# Fitting a minibinder to archaeal ribosomal protein L13

The site on archaeal 50S ribosomal protein L13 posed a problem of mixed chemistry. Arginines and lysines lay among aromatic and aliphatic side chains, so a binder had to cover nonpolar surface while accommodating positive charge.

Target sequence: MIIDATDTILGRMASIVAKKALQGEEVTIINAEKAVISGTRESVFMKYKFKTDVGDQIRGPFMSRMADRLVRRVIRGMLPWHSSRGRAAFRKVNVFIGNPENVTGAEKLKEASIQTLKNPRYVSMEEISKHLGGAKVR

Starting binder, 67 residues: DELDKKIDELVESMSEEEIKKYLSKKSFGRLILFNEYKDDQGIEKGKEVFRELVRMDMTGEPLELPQ

The two are predicted to dock like this:
């Protein structure tokens, strides 16, 4: 299964992907940098002002890889990590910035779309990466 | 039934701040999910998510998103 994470709410997507992976389905997520976290910019930045315990110390490439690592970390948190079943499921999940393998047939998770928000306030992974490292303006 | 009672007791004893601290100790992703529902639909919807996250911890079964 291939999922396009564009305009997709991170926490909701992660729980759906975790469930599919536990069922034995291999899941590939593309455009991870375009996934979003629901909430205002201030609220999201204050709540997720990351400490070094979650990120790498590598400054250059860290900016471009943070979104895929964060998405994987969020998915890991939705798995029964203490079991071999949970660890095996996690190995079935692949996350990419952009679409480097030029895969086709990616699906949108309607259940996790920003269109489901009652209060349409969200921050993209790109914006979070910029806030933490100042890399991207747009 | 016994499980649901334990979950209800735990959730009823916790403030929003206590829930956030509990989830942050478990995983960053669980905190994100709780806050996504809370910020969009209010604290009671966030607590529904929290109940399901606790159930997942106790049973090892996949998380079921509330509607």
């Amino acid at each position: 299964m291939i999922i396009d994470a564009t305009d997709t709410i991170l926490g909701r997507m992660a729980s759906i992907v975790a469930k599919k992976a536990l069922q034995g389905e291999e899941v590939t997520i593309i455009n991870a940098e375009k996934a979003v976290i629901s909430g205002t910019r201030e609220s999201v930045f204050m709540k997720y002002k990351f400490k070094t315990d979650v990120g790498d110390q590598i400054r250059g490439p860290f900016m471009s890889r943070m979104a895929d690592r964060l998405v994987r970390r969020v998915i890991r948190g939705m798995l029964p990590w203490h079991s071999s079943r949970g660890r095996a499921a996690f190995r079935k999940v692949n996350v990419f910035i952009g679409n480097p393998e030029n895969v086709t047939g990616a699906e949108k998770l309607k259940e996790a779309s920003i269109q489901t928000l009652k209060n349409p306030r969200y921050v993209s992974m790109e914006e979070i990466s910029k806030h933490l490292g100042g890399a991207k303006v747009r | 039934d016994e499980l649901d009672k334990k979950i209800d007791e735990l959730v009823e004893s916790m403030s929003e701040e206590e829930i956030k601290k509990y989830l942050s100790k478990k995983s960053f992703g669980r905190l994100i999910l709780f806050n996504e529902y809370k910020d969009d639909q209010g604290i009671e919807k966030g607590k529904e998510v929290f109940r399901e996250l606790v159930r997942m911890d106790m049973t090892g079964e996949p998380l079921e998103l509330p509607q």

Structures were computed rather than measured, as was every judgment of whether a mutation strengthened, weakened or preserved binding. Each candidate was built on the best design so far, called the baseline, and compared with it. Mutations always refer to the binder.

## Helix 3 and the C-terminal loop

The first candidate, F28V with I32V in helix 3, left predicted binding about the same. F28 had lain against the target's Y48, F50, L70, R73 and V74, of which valine kept only Y48 and R73. V32 still reached the target's I37 and Y48. The large ring therefore seemed dispensable, but the baseline stayed as it was.

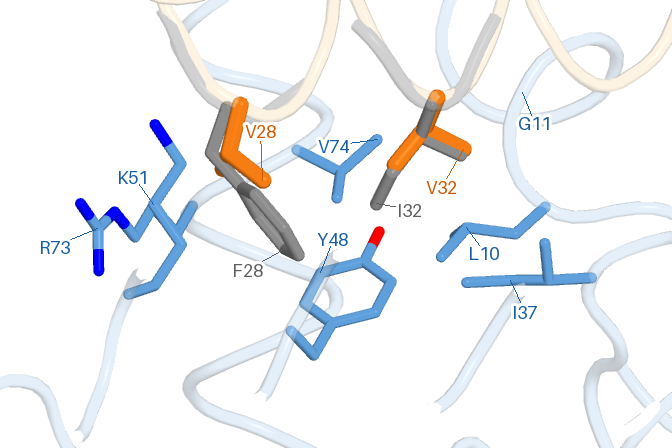
F28V and I32V near target I37, Y48 and R73, with old side chains gray, new ones orange and target residues blue. Only one of the repeated predictions is pictured each time, with dashes for its possible hydrogen bonds; the text goes by what most predictions agree on, which may be fewer bonds.

With F28I and L63I, the modelled interaction got stronger. I28 also touched just the target's Y48 and R73. In the loop, L63 had only grazed target S15 and M78, whereas I63 settled against S15, and binder L65 gained target I16. Better loop packing may have contributed, though neither mutation was tested alone. Both were carried into the new baseline.

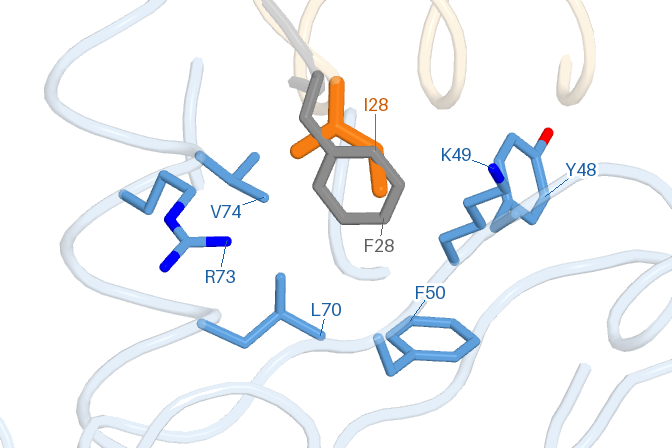
F28I among target Y48, F50, L70, R73 and V74.

D40R with E64R was predicted to be very harmful. D40, in helix 3, had formed a salt bridge with target R12, rested against L117 and K118, and hydrogen-bonded to the backbone of K118 and N119. R40 traded this network for a hydrogen bond to target T116 and put positive charge beside R12. In the loop, R64 lost the salt bridge to target K19. Both reversals probably suited this basic surface poorly.

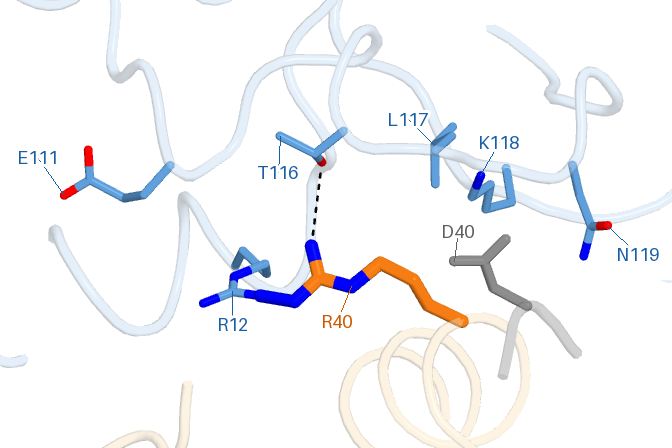
D40R beside target R12 and T116 through N119.

Predicted binding was weaker with I32L and E36Q, both in helix 3. Leucine kept the target's I37 and Y48. E36 had touched target I9 and hydrogen-bonded to the G11 backbone, while Q36 bonded to R12 instead and added contact with S38 and L117. Binder D40 lost its salt bridge to R12, suggesting that the new contacts came at the expense of more useful ones.

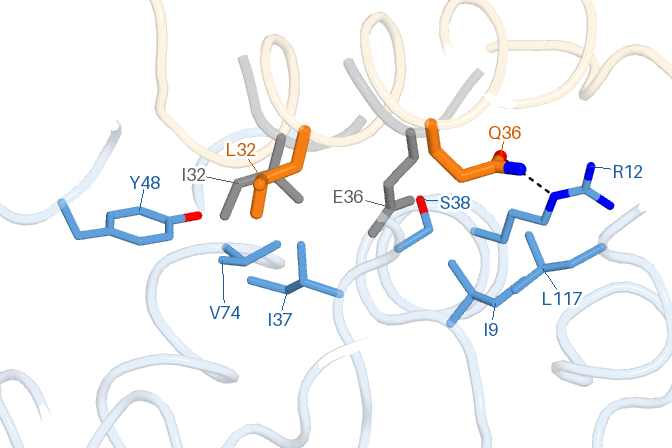
E36Q and I32L near target I9, R12, I37 and Y48.

The modelled interaction also weakened with R30I in helix 3 and L53T in helix 4. R30 had donated a hydrogen bond to the backbone of target G77, which an isoleucine side chain cannot do. T53 gave up a marginal contact with target M78, and binder I63 slipped off S15. The lost hydrogen bond was a plausible cause.

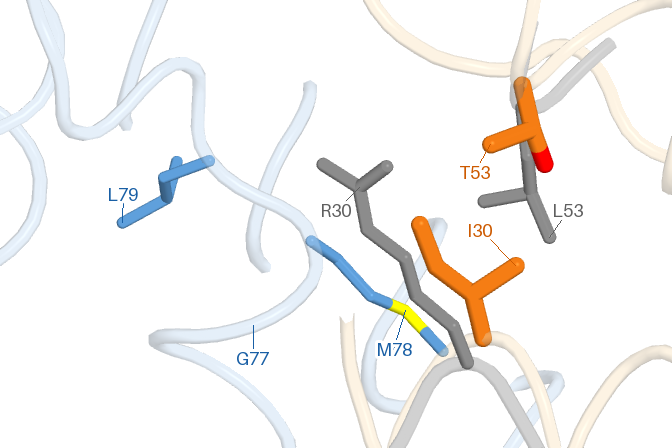
R30I and L53T near target G77, M78 and L79.

E36Q returned alongside the loop mutation E61P, and predicted binding was much weaker. The complex could not be modelled reliably, so the new contacts were unknown. The pair removed the carboxylates that had engaged the target's G11 backbone and R85, and proline may also have constrained the loop.

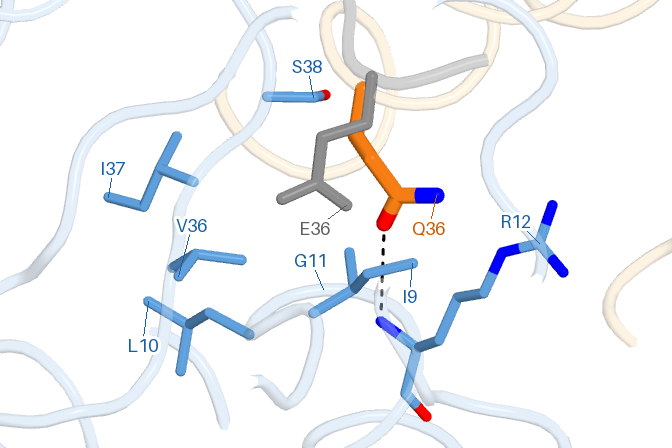
E36Q near target I9, G11 and R12.

M56L in helix 4 with L65F in the loop was predicted to be harmful. L56 retained target M78 and added P80. L65 had spanned target R12, S15 and I16, but phenylalanine reached only I16, so the rigid ring may have fitted this patch less well.

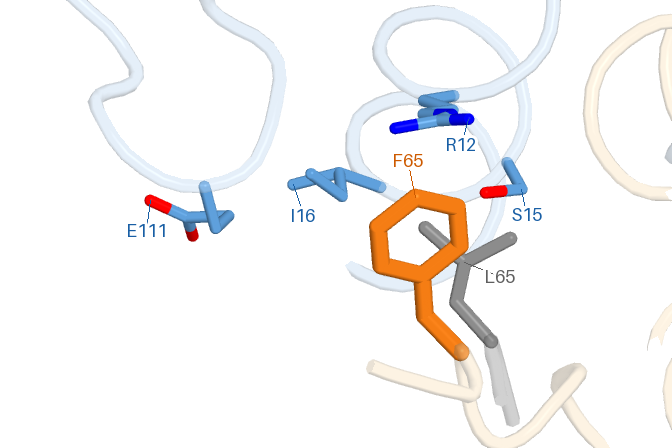
L65F beside target R12, S15 and I16.

## The surfaces around target Y48 and S15

I28Q and I63Q weakened the modelled interaction. Q28 kept target Y48, exchanged R73 for F50 and hydrogen-bonded to the K49 backbone. Q63 replaced packing on target S15 with a hydrogen bond. Polar groups must shed water to form such bonds, which may explain why they did not make up for the isoleucines.

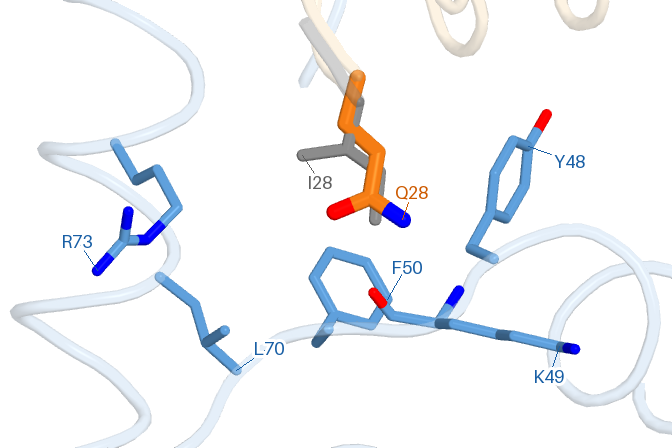
I28Q near target Y48, K49, F50 and R73.

Predicted binding fell sharply with G29M and N35K in helix 3, and no dependable pose emerged. G29 had sat at the edge of contact with target V74 and M78, and N35 had hydrogen-bonded to target Y48. Methionine may have crowded the first spot, while lysine brought positive charge toward a lysine-bearing target helix.

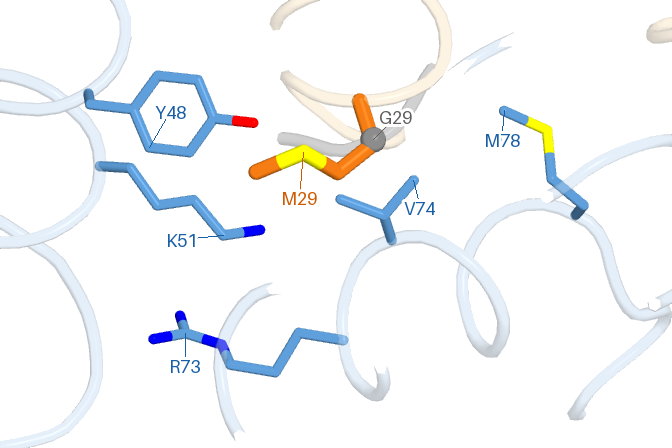
G29M near target Y48, V74 and M78.

I32P with E64F made the modelled interaction much weaker. P32 touched target K47 in place of I37 and Y48, and binder L33 lost target R12 and M78. Proline lacks the amide hydrogen needed within a helix and probably distorted helix 3. F64 meanwhile forfeited the salt bridge to target K19 without finding another partner.

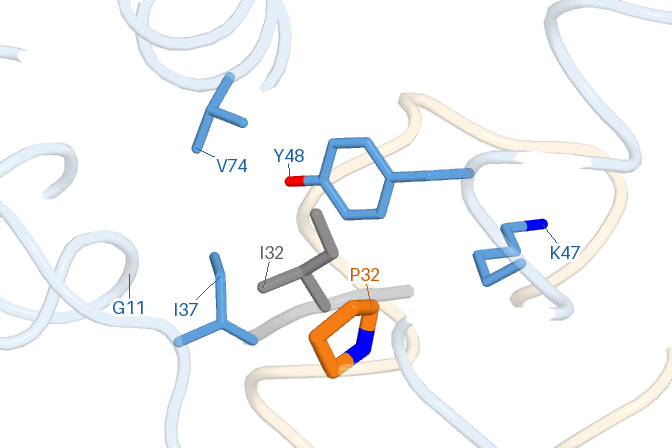
I32P near target I37, K47 and Y48.

## The basic patches and their neighbours

D40K with L65F was predicted to be very harmful. Like arginine before it, K40 bonded to target T116, placed like charge near R12 and abandoned the L117 to N119 loop. F65 kept only target S15. The drop was larger than in the other L65F candidate, which pointed toward D40, although the accompanying mutations differed.

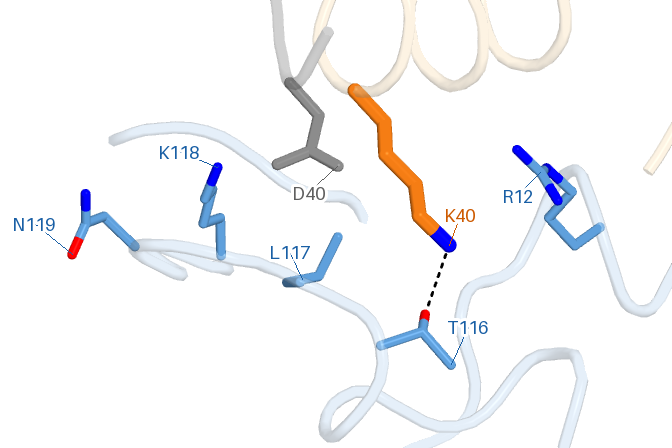
D40K beside target R12, T116, K118 and N119.

With the loop mutations E61Q and P62R, predicted binding was far weaker. Q61 lost the salt bridge to target R85. R62 still lay against target K19 and L22, as proline had, but added positive charge to a basic region. Poorer charge matching and the loss of proline's rigidity were both possible causes.

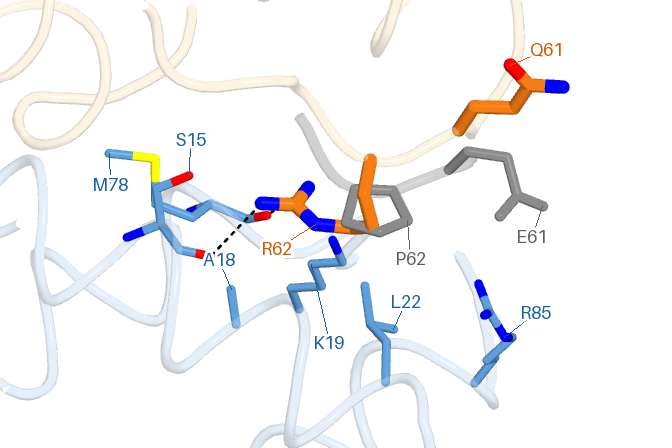
P62R and E61Q near target K19, L22 and R85.

L33V and E36W in helix 3 greatly weakened the modelled interaction, leaving no trustworthy pose. L33 had fitted against target G11, R12 and M78, with E36 bonded to the G11 backbone. Valine may have been too short, and tryptophan was both bulky and unable to replace a carboxylate as a hydrogen-bond acceptor.

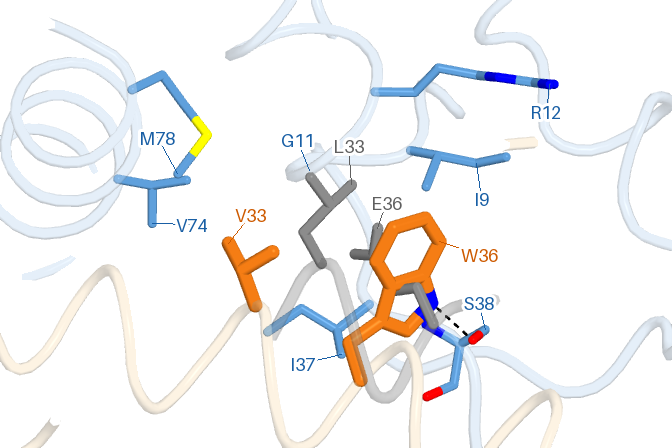
E36W and L33V near target I9, G11, R12 and M78.

D39N in helix 3 with P62Y in the loop gave weaker predicted binding. N39 lost the salt bridge to target K47, and its backbone bond moved from R121 to N119. Y62 kept target K19 and L22, added S15, A18 and M78, and hydrogen-bonded to the M78 backbone. Binder L33 and M56 both lost M78, however, so the ring may have displaced existing packing.

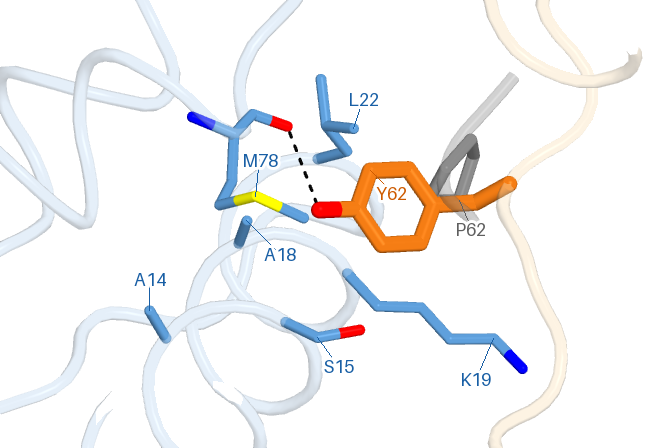
P62Y among target S15, A18, K19, L22 and M78.

L31M and Y37A in helix 3 were predicted to be harmful. L31 had rested on target Y48 and Y37 on target R12, and neither replacement held a steady contact. Binder L33 also lost R12, suggesting that this arginine benefited from nonpolar cover as well as an opposite charge.

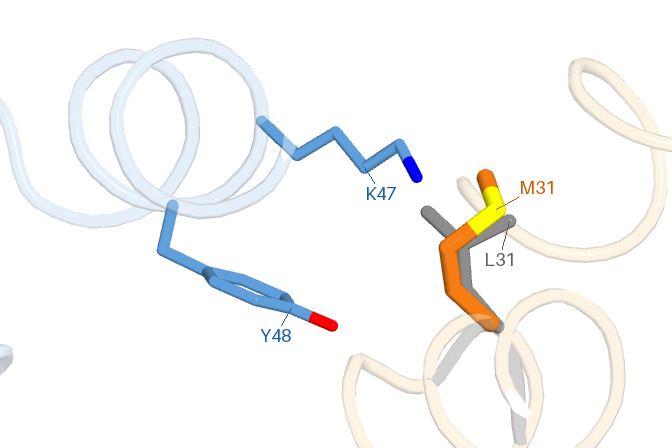
L31M beside target K47 and Y48.

## The binder's body and the interface rim

L10F in helix 1 with F50M in helix 4 strengthened predicted binding. Neither position made steady contact with the target before or after, so the contacts did not explain the gain. Altered packing within the binder was one possibility. Both mutations joined the baseline.

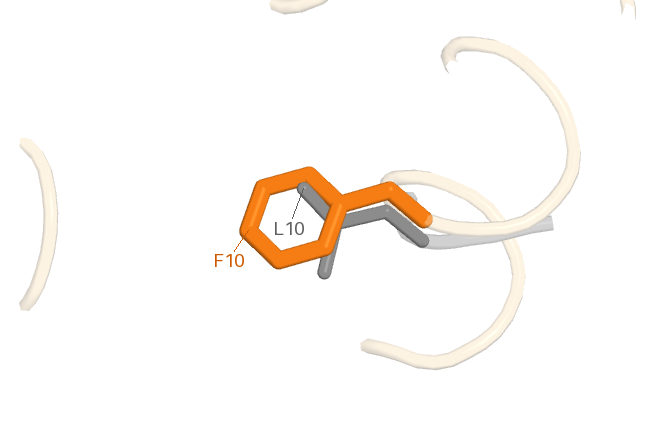
L10F in the binder, with no target residue close enough to be drawn.

The modelled interaction got weaker with N35H in helix 3 and L65E in the loop. N35 now only brushed target K47, whereas histidine lay against both K47 and Y48. E65 hydrogen-bonded to target S15 but gave up leucine's packing on R12, S15 and I16. Even beside an arginine, a well-fitting nonpolar side chain seemed preferable to an acid.

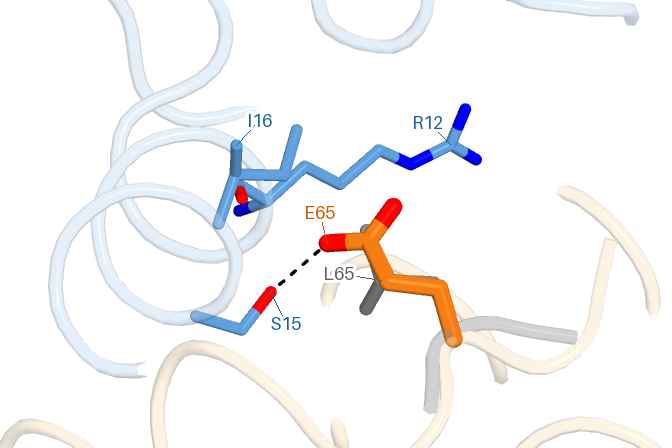
L65E near target R12, S15 and I16.

I32R and D40Q were predicted to be very harmful, and the binder could not be placed with confidence. Arginine introduced charge where isoleucine had met target I37 and Y48, and glutamine removed the charge that paired with target R12. Either could have been responsible.

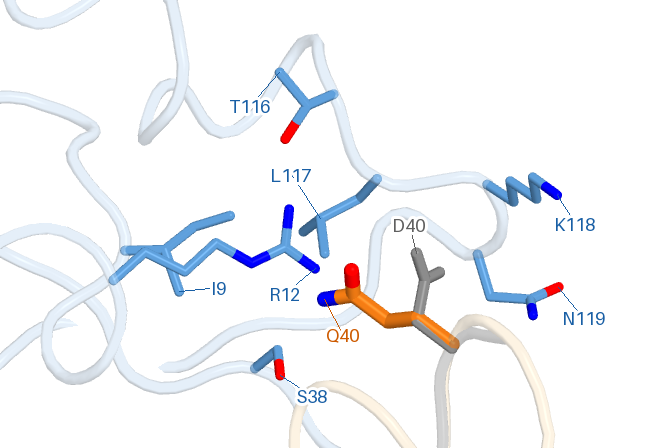
D40Q, laid onto the earlier design's pose, near target R12, K118 and N119.

With the loop mutations S27Y and P62I, predicted binding was much weaker. Y27 rested on target G77, which serine had only skimmed, and I62 added target A18 to K19 and L22. Binder G60 lost its backbone hydrogen bond to target R85. The added contacts did not account for so large a drop, but losing proline may have changed the loop's shape.

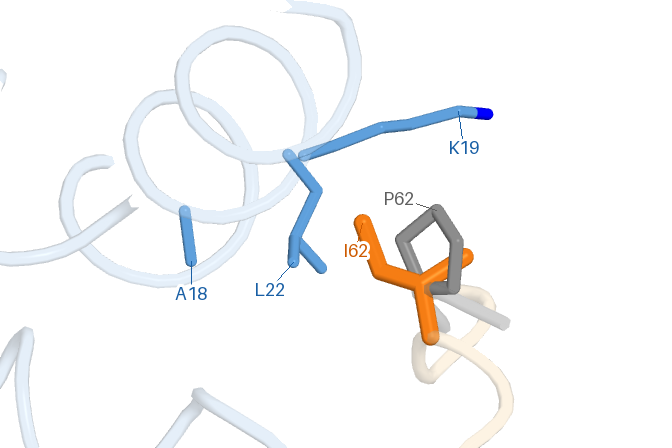
P62I beside target A18, K19 and L22.

## What the target asks of a binder

The best design carried F28I, L63I, L10F and F50M. Its predicted binding was far stronger than that of the starting binder, and its interface was modelled with confidence.

Final sequence: DELDKKIDEFVESMSEEEIKKYLSKKSIGRLILFNEYKDDQGIEKGKEVMRELVRMDMTGEPIELPQ

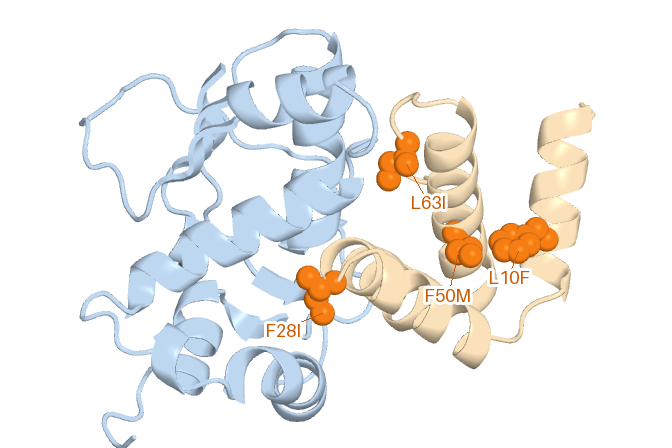
The whole final complex, with the target pale blue, the binder pale orange and side chains that differ from the start as orange spheres.

Since mutations came in pairs, preferences at single positions remained inferences. In helix 3, the predictions favored branched nonpolar side chains at 28 and 32 against target Y48 and I37, with L33 and Y37 covering target R12. They also favored D40 for target R12 and the K118 and N119 backbone, E36 for the G11 backbone, and R30 for the G77 backbone.

In the C-terminal loop, the predictions favored E61 and E64 opposite target R85 and K19, proline at 62, and aliphatic I63 and L65 around target S15. Away from the interface, they favored binder F10 with M50.

They disfavored neutralizing or reversing the interface acids, putting proline into helix 3, replacing P62, and making the aliphatic contacts polar. Additional contacts were no guarantee of stronger predicted binding, particularly when established ones were lost along the way.